Substitutions in a minibinder against a Bacillales heme-binding protein

The starting design is a 63-residue minibinder that lays two helices and their connecting loop against a heme-binding protein from Bacillales.

Target sequence: MRKLGLQTAKKLIDGAEQEARRIGVPMVITVVDDGGNLVAAHRMDDALLASVDISLNKAWTAVALKMSTAQLASEASTDGELYGIHATNHGRVVIFGGGIPLHQNGRIVGAVGVSGGSVNEDVQVAEAAVRVYEQLEASCGDGDSPKGEHA

Starting design: SSPERKARNKQAVLDYKAEYQQIQADIRAYRRANGGKLSPEANQRFSDQLEDAADEFHRRLSQ

Modelled complex:
């Protein structure tokens, strides 16, 4: 299993920034490792200051709960008991889309978190980072692993 | 009890989602009125609003 490192994180962030520029919304884009520890973050010019912490916490939430924050948001709206876990994590758990875990061979190796626009815009930009990751894994996996994961 | 807690928590989630959406809409309106930009003062004000909304949400879940 290859650890998610700085060079990979920079490529994911670059892909997310290209999408954020395309849709015209300044973002903060954060990548964390499998422990939820910061690897890299970029705040685009004029992005919200609050989005620095929010993007980090979206990425952290995705690793900690092993699901996207969009999926968590959907489950939180339909299951009242899930809401209680938010209070016990110092407010770090985020219930808005834009945090997406990154997988290698079925295991989470990190996550990306995006904040700065509407929930849908944040997810769209985070998905751009995930597509870059999946392309990198497909290229790398050809020589070192039996199969890479797409999707 | 559990039914009352579930109902309170569900309402807290709905209120937070609505407030978050409204703050984001206010930010978009500000940017439209200011050439796509947030002044440093507006950026801080909107960021404080988002933080206050998150704090209130977590307070309600802690009850």
């Amino acid at each position: 299993m290859r650890k998610l490192g700085l060079q990979t994180a920079k490529k994911l962030i670059d892909g997310a920034e290209q999408e954020a520029r395309r849709i015209g919304v300044p973002m903060v884009i954060t990548v964390v490792d499998d422990g939820g520890n910061l690897v890299a973050a970029h705040r685009m010019d004029d992005a919200l200051l609050a989005s620095v912490d929010i993007s980090l916490n979206k990425a952290w939430t995705a690793v900690a709960l092993k699901m996207s924050t969009a999926q968590l948001a959907s489950e939180a709206s339909t299951d009242g008991e899930l809401y209680g876990i938010h209070a016990t994590n110092h407010g770090r758990v985020v219930i808005f889309g834009g945090g997406i875990p990154l997988h290698q061979n079925g295991r989470i190796v990190g996550a990306v978190g995006v904040s700065g626009g509407s929930v849908n815009e944040d997810v769209q930009v985070a998905e751009a980072a995930v597509r870059v990751y999946e392309q990198l894994e497909a290229s790398c996996g050809d020589g070192d692993s039996p199969k890479g994961e797409h999707a | 009890s559990s039914p009352e807690r579930k109902a309170r928590n569900k309402q807290a989630v709905l209120d937070y989602k609505a407030e978050y959406q409204q703050i984001q809409a206010d930010i978009r309106a500000y940017r439209r009125a200011n050439g796509g930009k947030l002044s440093p003062e507006a950026n801080q004000r909107f960021s404080d609003q988002l933080e206050d909304a998150a704090d209130e949400f977590h307070r309600r879940l802690s009850q």

Helix 1 of the binder covers target Ile95 and Phe96 and runs on toward target Leu48, Pro26 and Asp46. Helix 2 begins alongside target Ala47 to Ala50 and returns to target Ile95. All structures here are modeled, so every effect on binding is a prediction, not a measurement. Each design is compared with the parent sequence, meaning the best one so far, and substitutions always refer to the binder.

1. F57L changes a helix 2 residue that rests against target Ile95. With F57L installed, the binder is predicted to be far inferior. Leu57 only grazes Ile95, and a new contact between binder Gln24 and target Gly117 does not compensate. Leucine is still hydrophobic, but it probably lacks the reach and broad face of the ring.

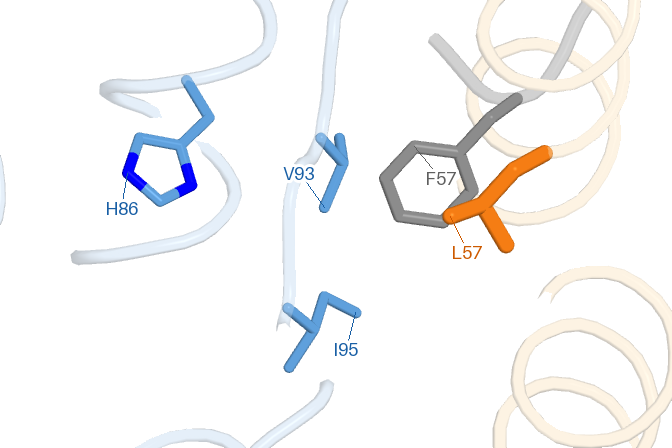
F57L beside target His86, Val93 and Ile95, with the old side chain gray, the new one orange and target residues blue. Dashes in these pictures mark polar contacts in a single prediction; the text goes by what most predictions agree on, which may be fewer bonds.

2. K37E+S47D changes loop residue Lys37, which brushes target Asp46, and helix 2 residue Ser47, which sits against target Leu49 and Ala50 and hydrogen bonds to their backbone. The predicted verdict is strongly destabilizing for binding. Glu37 puts a negative charge near Asp46, while Asp47 keeps the bond to Ala50 but loses the one to Leu49. Either charge repulsion or the poorer backbone match could be responsible.

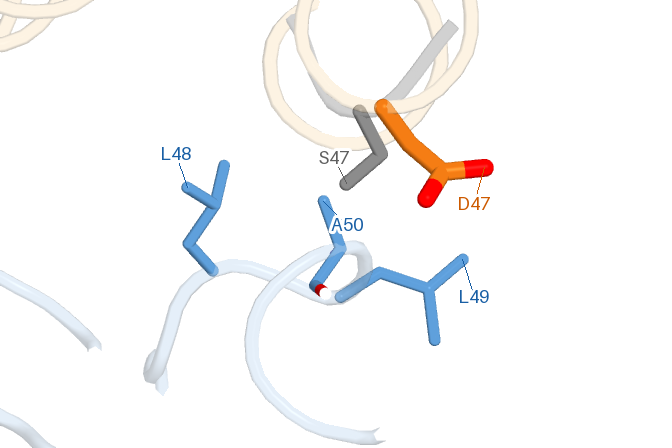
S47D beside target Leu48, Leu49 and Ala50.

3. N43V replaces a helix 2 asparagine that hydrogen bonds to the backbone of target Ala47 and Leu49 and touches Leu48. Predicted engagement of the target wanes sharply. The model gives no reliable placement for this variant, so its contacts cannot be read. Valine has no side-chain donor or acceptor, which makes the loss of those backbone bonds a likely cause.

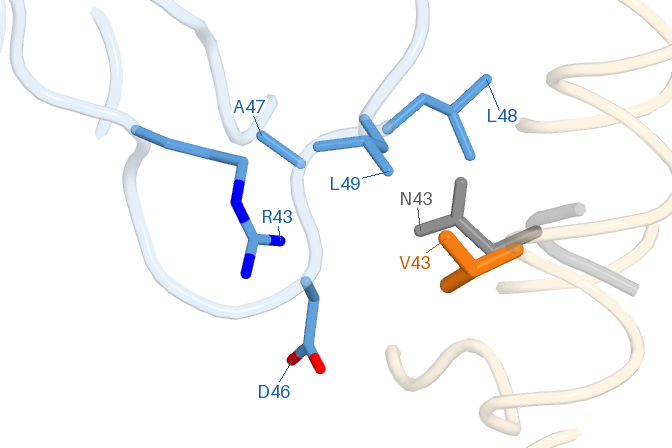
N43V beside target Arg43 and Asp46 through Leu49.

4. Y20M+S47Y alters Tyr20 in helix 1, which lies against target Phe96 and Val119, and Ser47, the partner of the target backbone at Leu49 and Ala50. Against the parent sequence, the computed advantage goes to the parent by a wide margin. The binding arrangement is too uncertain to interpret. Tyrosine may be too bulky for the serine's place, but losing the ring at position 20 could also matter.

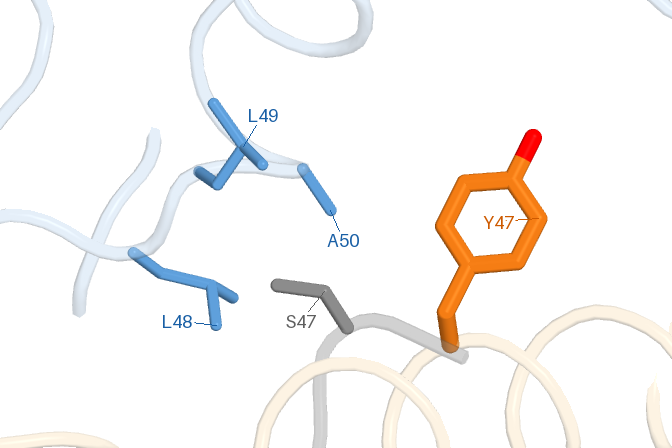
S47Y beside target Leu48, Leu49 and Ala50.

5. N9H changes a helix 1 residue with no consistent target contact. With histidine installed, the binder is predicted to be superior. His9 just reaches target Gly80, while binder Val13 picks up target Ala76 and binder Leu61 picks up target Leu82. The histidine's own contact hardly explains the gain, though the ring may help this end of the binder settle against the target. N9H is carried forward into the parent sequence.

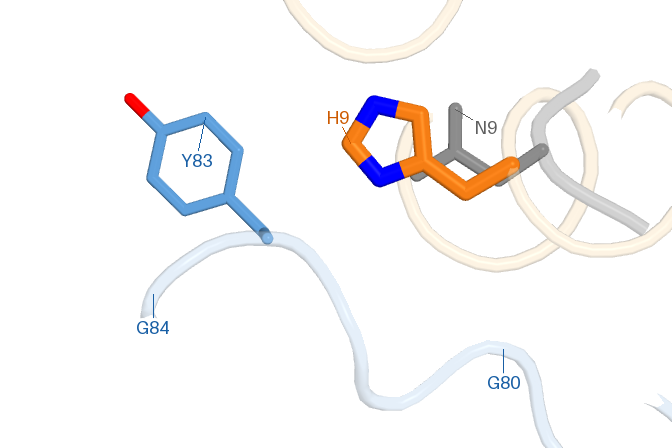
N9H beside target Gly80, Tyr83 and Gly84.

6. R28V+L61I changes Arg28 in helix 1, which skims target Ser118, and Leu61 in helix 2, which contacts target Leu82 and His86. The pair is predicted to be roughly neutral for binding. Val28 has no lasting contact, Ile61 meets target Leu82 and Ile85, and binder His9 also reaches Leu82. Apparently Arg28 contributes little in this parent, and a similarly sized aliphatic residue can serve at 61. The parent sequence stays as it is.

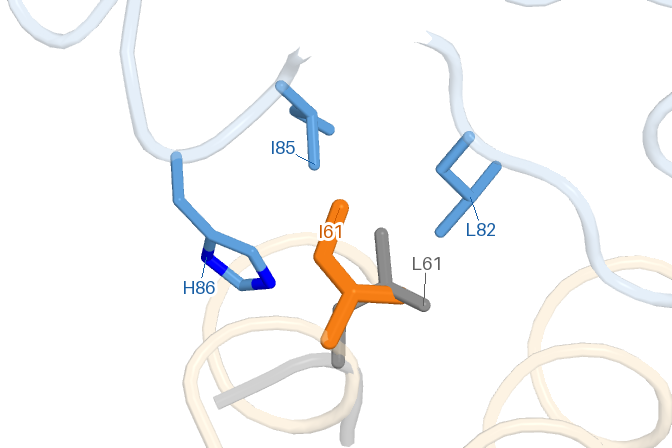
L61I beside target Leu82, Ile85 and His86.

7. K10E+R31Y alters two helix 1 residues. Lys10 lightly touches target Ser77, Thr78 and Gly80, and Arg31 leans on target Pro26 while hydrogen bonding to the backbone of target Asp46. Modeled engagement falls steeply. Tyr31 keeps Pro26 but drops the bond, Glu10 only brushes Ser77, and binder Lys17 loses its bond to Ser77. New contacts, including a salt bridge from binder Arg28 to target Glu121, do not rescue it. Both substitutions remove positive charge near acidic target loops, which plausibly hurts.

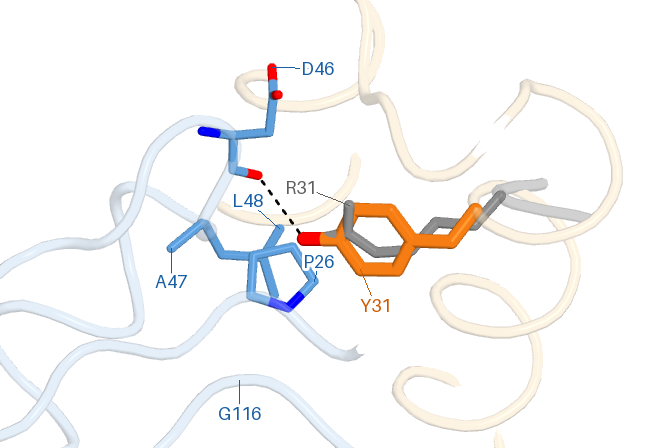
R31Y beside target Pro26, Asp46, Ala47, Leu48 and Gly116.

8. N43M replaces the asparagine that bonds to the backbone of target Ala47 and Leu49 and contacts Leu48 and Leu49. In predicted binding, the parent sequence comes out far ahead. Met43 spreads along target Asp46 through Leu49 but makes neither hydrogen bond. Together with N43V, this suggests that the position needs a polar group matched to the backbone, and that extra nonpolar contact cannot stand in for it.

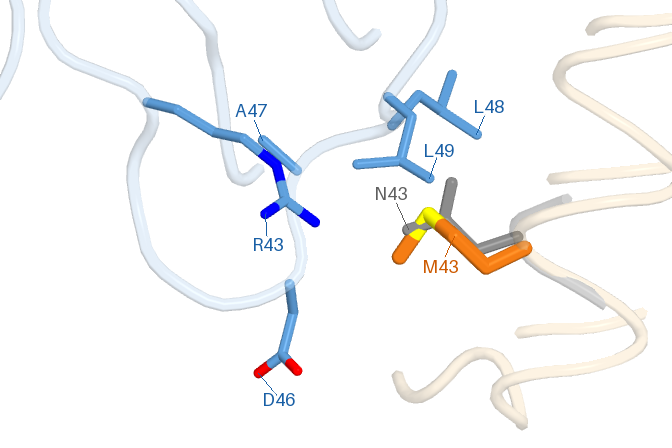
N43M beside target Arg43 and Asp46 through Leu49.

9. S47N changes only the serine that bonds to the backbone of target Leu49 and Ala50. With asparagine there, the binder is expected to be much inferior. Asn47 still touches Ala50 but loses the hydrogen bonds, and new contacts from binder Lys10 and Leu14 to target Ser77 do not offset that. Polarity alone seems insufficient. The short hydroxyl probably fits a spacing that larger side chains miss, consistent with the Asp47 and Tyr47 designs.

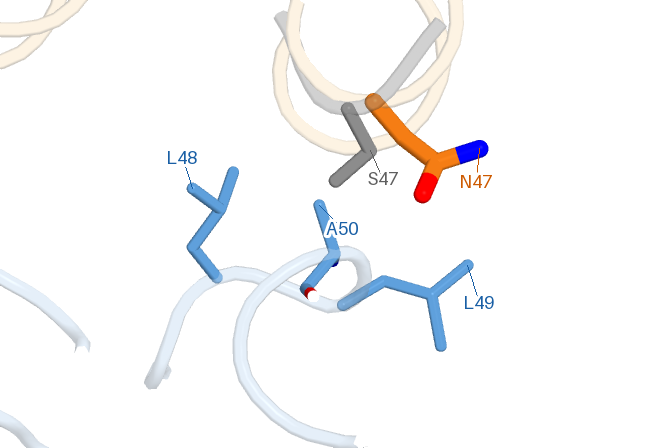
S47N beside target Leu48, Leu49 and Ala50.

10. R31S+K37E changes Arg31, which contacts target Pro26 and the Asp46 backbone, and Lys37, which forms a salt bridge with Asp46 in the current parent. The computed effect on binding is heavily destabilizing. Neither new residue keeps a regular target contact. Binder Leu38 also loses target Leu48, and binder Asn43 loses contact with Leu49 while gaining a bond to the Asp46 backbone. Removing both basic residues likely loosens this corner, though their shares cannot be separated.

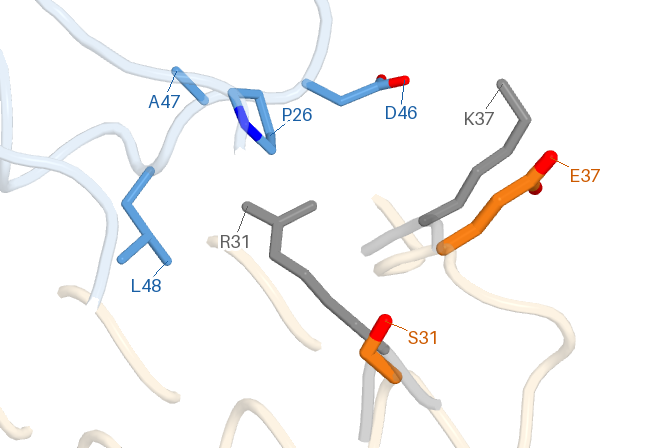
R31S+K37E beside target Pro26, Asp46, Ala47 and Leu48.

11. Y16F+K17E alters neighbors in helix 1. Tyr16 lies on target Ile95 and Phe96, and Lys17 touches Phe96 and hydrogen bonds to target Ser77. Engagement is predicted to weaken. Both new residues keep Phe96, but Phe16 loses Ile95 and Glu17 loses the Ser77 bond. Either loss could account for the drop, and a carboxylate is probably a poor neighbor for this hydrophobic patch.

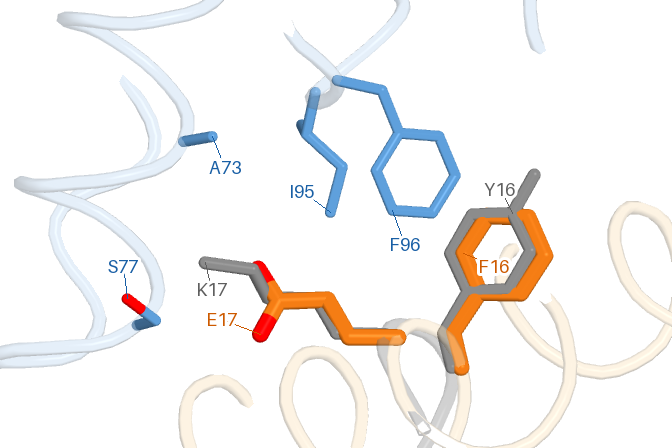
Y16F+K17E beside target Ala73, Ser77, Ile95 and Phe96.

12. L38F+L61F changes Leu38 in the loop, which contacts target Leu48, and Leu61, which contacts target Leu82 and His86. The modeled comparison favors the parent sequence. Phe38 stays on Leu48, Phe61 trades its partners for target Ile85, and binder Arg31 loses its bond to the Asp46 backbone. The larger rings may displace nearby interactions, but neither is tested alone.

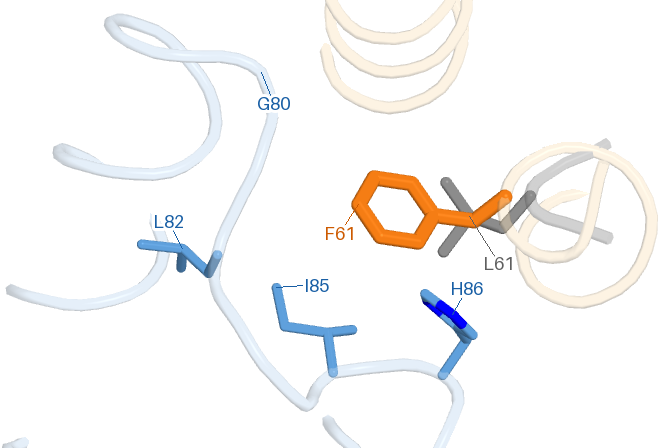
L61F beside target Gly80, Leu82, Ile85 and His86.

13. V13P replaces a helix 1 valine nestled among target Ala76, Ser77 and Ile95. With proline installed, the prediction is an inferior binder. Pro13 keeps only a faint contact with Ile95, and binder Leu61 loses target Leu82, although binder Arg28 gains a salt bridge to target Glu121. Proline lacks the backbone NH that a helix uses, so it may distort helix 1 as well as filling the space less well.

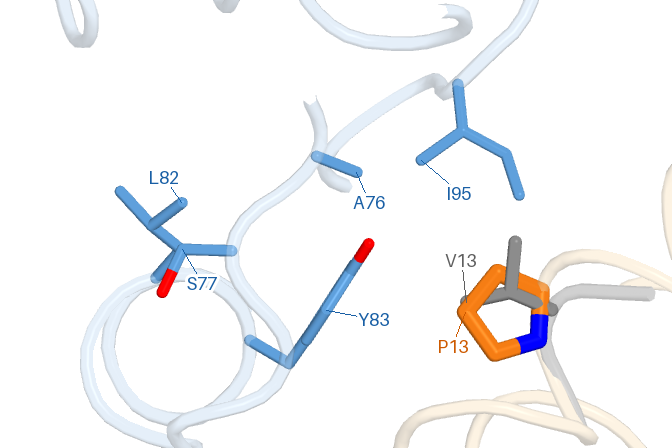
V13P beside target Ala76, Ser77, Leu82, Tyr83 and Ile95.

14. S47D+L61F changes Ser47, bonded to the backbone of target Leu49 and Ala50, and Leu61, set against target Leu82 and His86. The pair is predicted to destabilize binding severely. No dependable arrangement of the complex emerges, so there are no new contacts to assess. Each substitution has already appeared in a weaker design. S47N makes the loss of serine a reasonable suspect, without clearing Phe61.

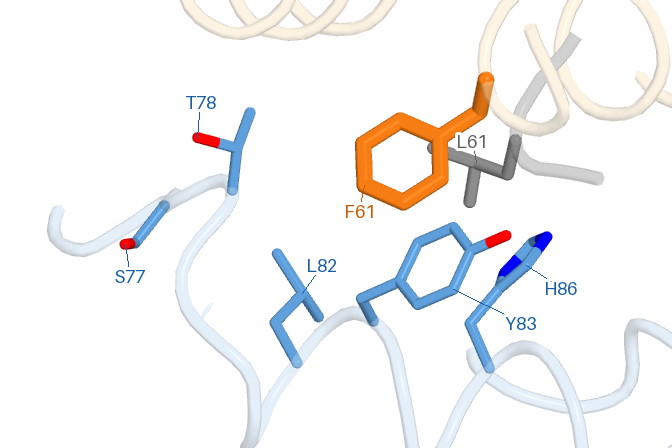
L61F beside target Ser77, Thr78, Leu82, Tyr83 and His86.

15. K17M+Q24M alters two helix 1 residues. Lys17 bonds to target Ser77 and touches Phe96, while Gln24 only skims target Leu48 and Gly116 through Ser118. Predicted engagement strengthens. Met17 gives up the hydrogen bond but fits against target Ala73, Ser77, Ile95 and Phe96, and Met24 settles onto Leu48 and Gly117. Binder Lys10 gains target Ser77 and Asp79, and binder Leu14 gains Ser77. Flexible nonpolar side chains probably fill these spots better, though neither can be credited alone. Both join the parent sequence.

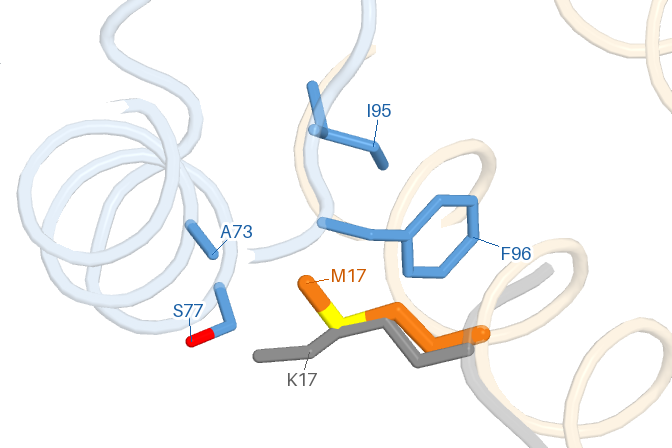
K17M beside target Ala73, Ser77, Ile95 and Phe96.

16. K6W+H58N changes Lys6 in helix 1, which forms a salt bridge with target Glu81, and His58 in helix 2, which contacts target Gly91 and Val93 and bonds to their backbone. Predicted binding favors the parent sequence by a long way. Trp6 merely grazes target Asp79 and Leu82, and Asn58 touches Gly91 without the hydrogen bonds. Binder His9 also loses target Gly80, and binder Lys10 loses its Ser77 contact and its bond to the Thr78 backbone. Losing polar anchors on both helices is the likely reason.

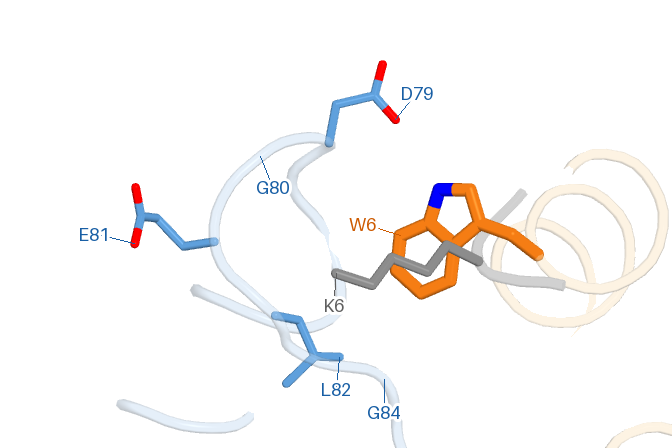
K6W beside target Asp79, Gly80, Glu81, Leu82 and Gly84.

The best design overall is N9H+K17M+Q24M. It is predicted to bind far better than the starting design, and its interface is modeled with confidence.

Final sequence: SSPERKARHKQAVLDYMAEYQQIMADIRAYRRANGGKLSPEANQRFSDQLEDAADEFHRRLSQ

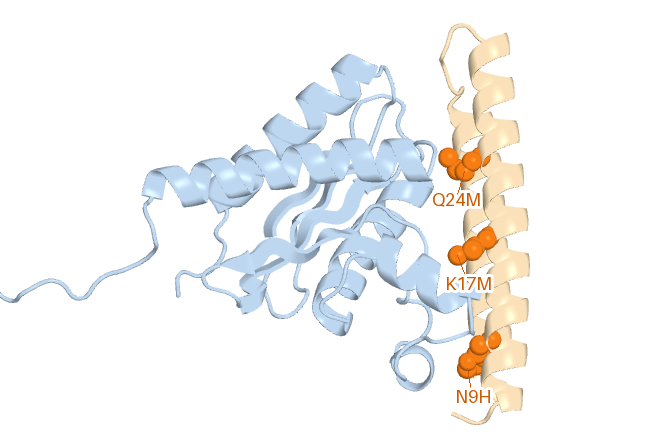
The whole final complex, with the target pale blue, the binder pale orange and the side chains that differ from the start as orange spheres.

For this target, the predictions favor hydrophobic cover over its Ile95 and Phe96, supplied by binder Val13, Tyr16, Met17, Tyr20 and Phe57, with Phe preferred to Leu at 57. Target Leu48 takes nonpolar contact from binder Met24, Ile27, Leu38 and Leu50. Near target Leu82, they favor histidine at binder position 9 and Leu, or possibly Ile, at 61.

The target backbone from Ala47 to Ala50 appears to want closely fitted polar partners, namely binder Asn43 and Ser47. Binder His58 plays a similar role at target Gly91 and Val93. Basic residues at binder positions 6, 10, 31 and 37 suit the acidic loops around target Glu81 and Asp46. The evidence for these and for His58 comes only from paired substitutions.

The predictions argue against nonpolar residues at binder position 43, larger side chains at 47 and proline at 13. Less certainly, they also disfavor acidic residues facing the acidic loops or the Phe96 patch, and aromatic rings at 38 and 61.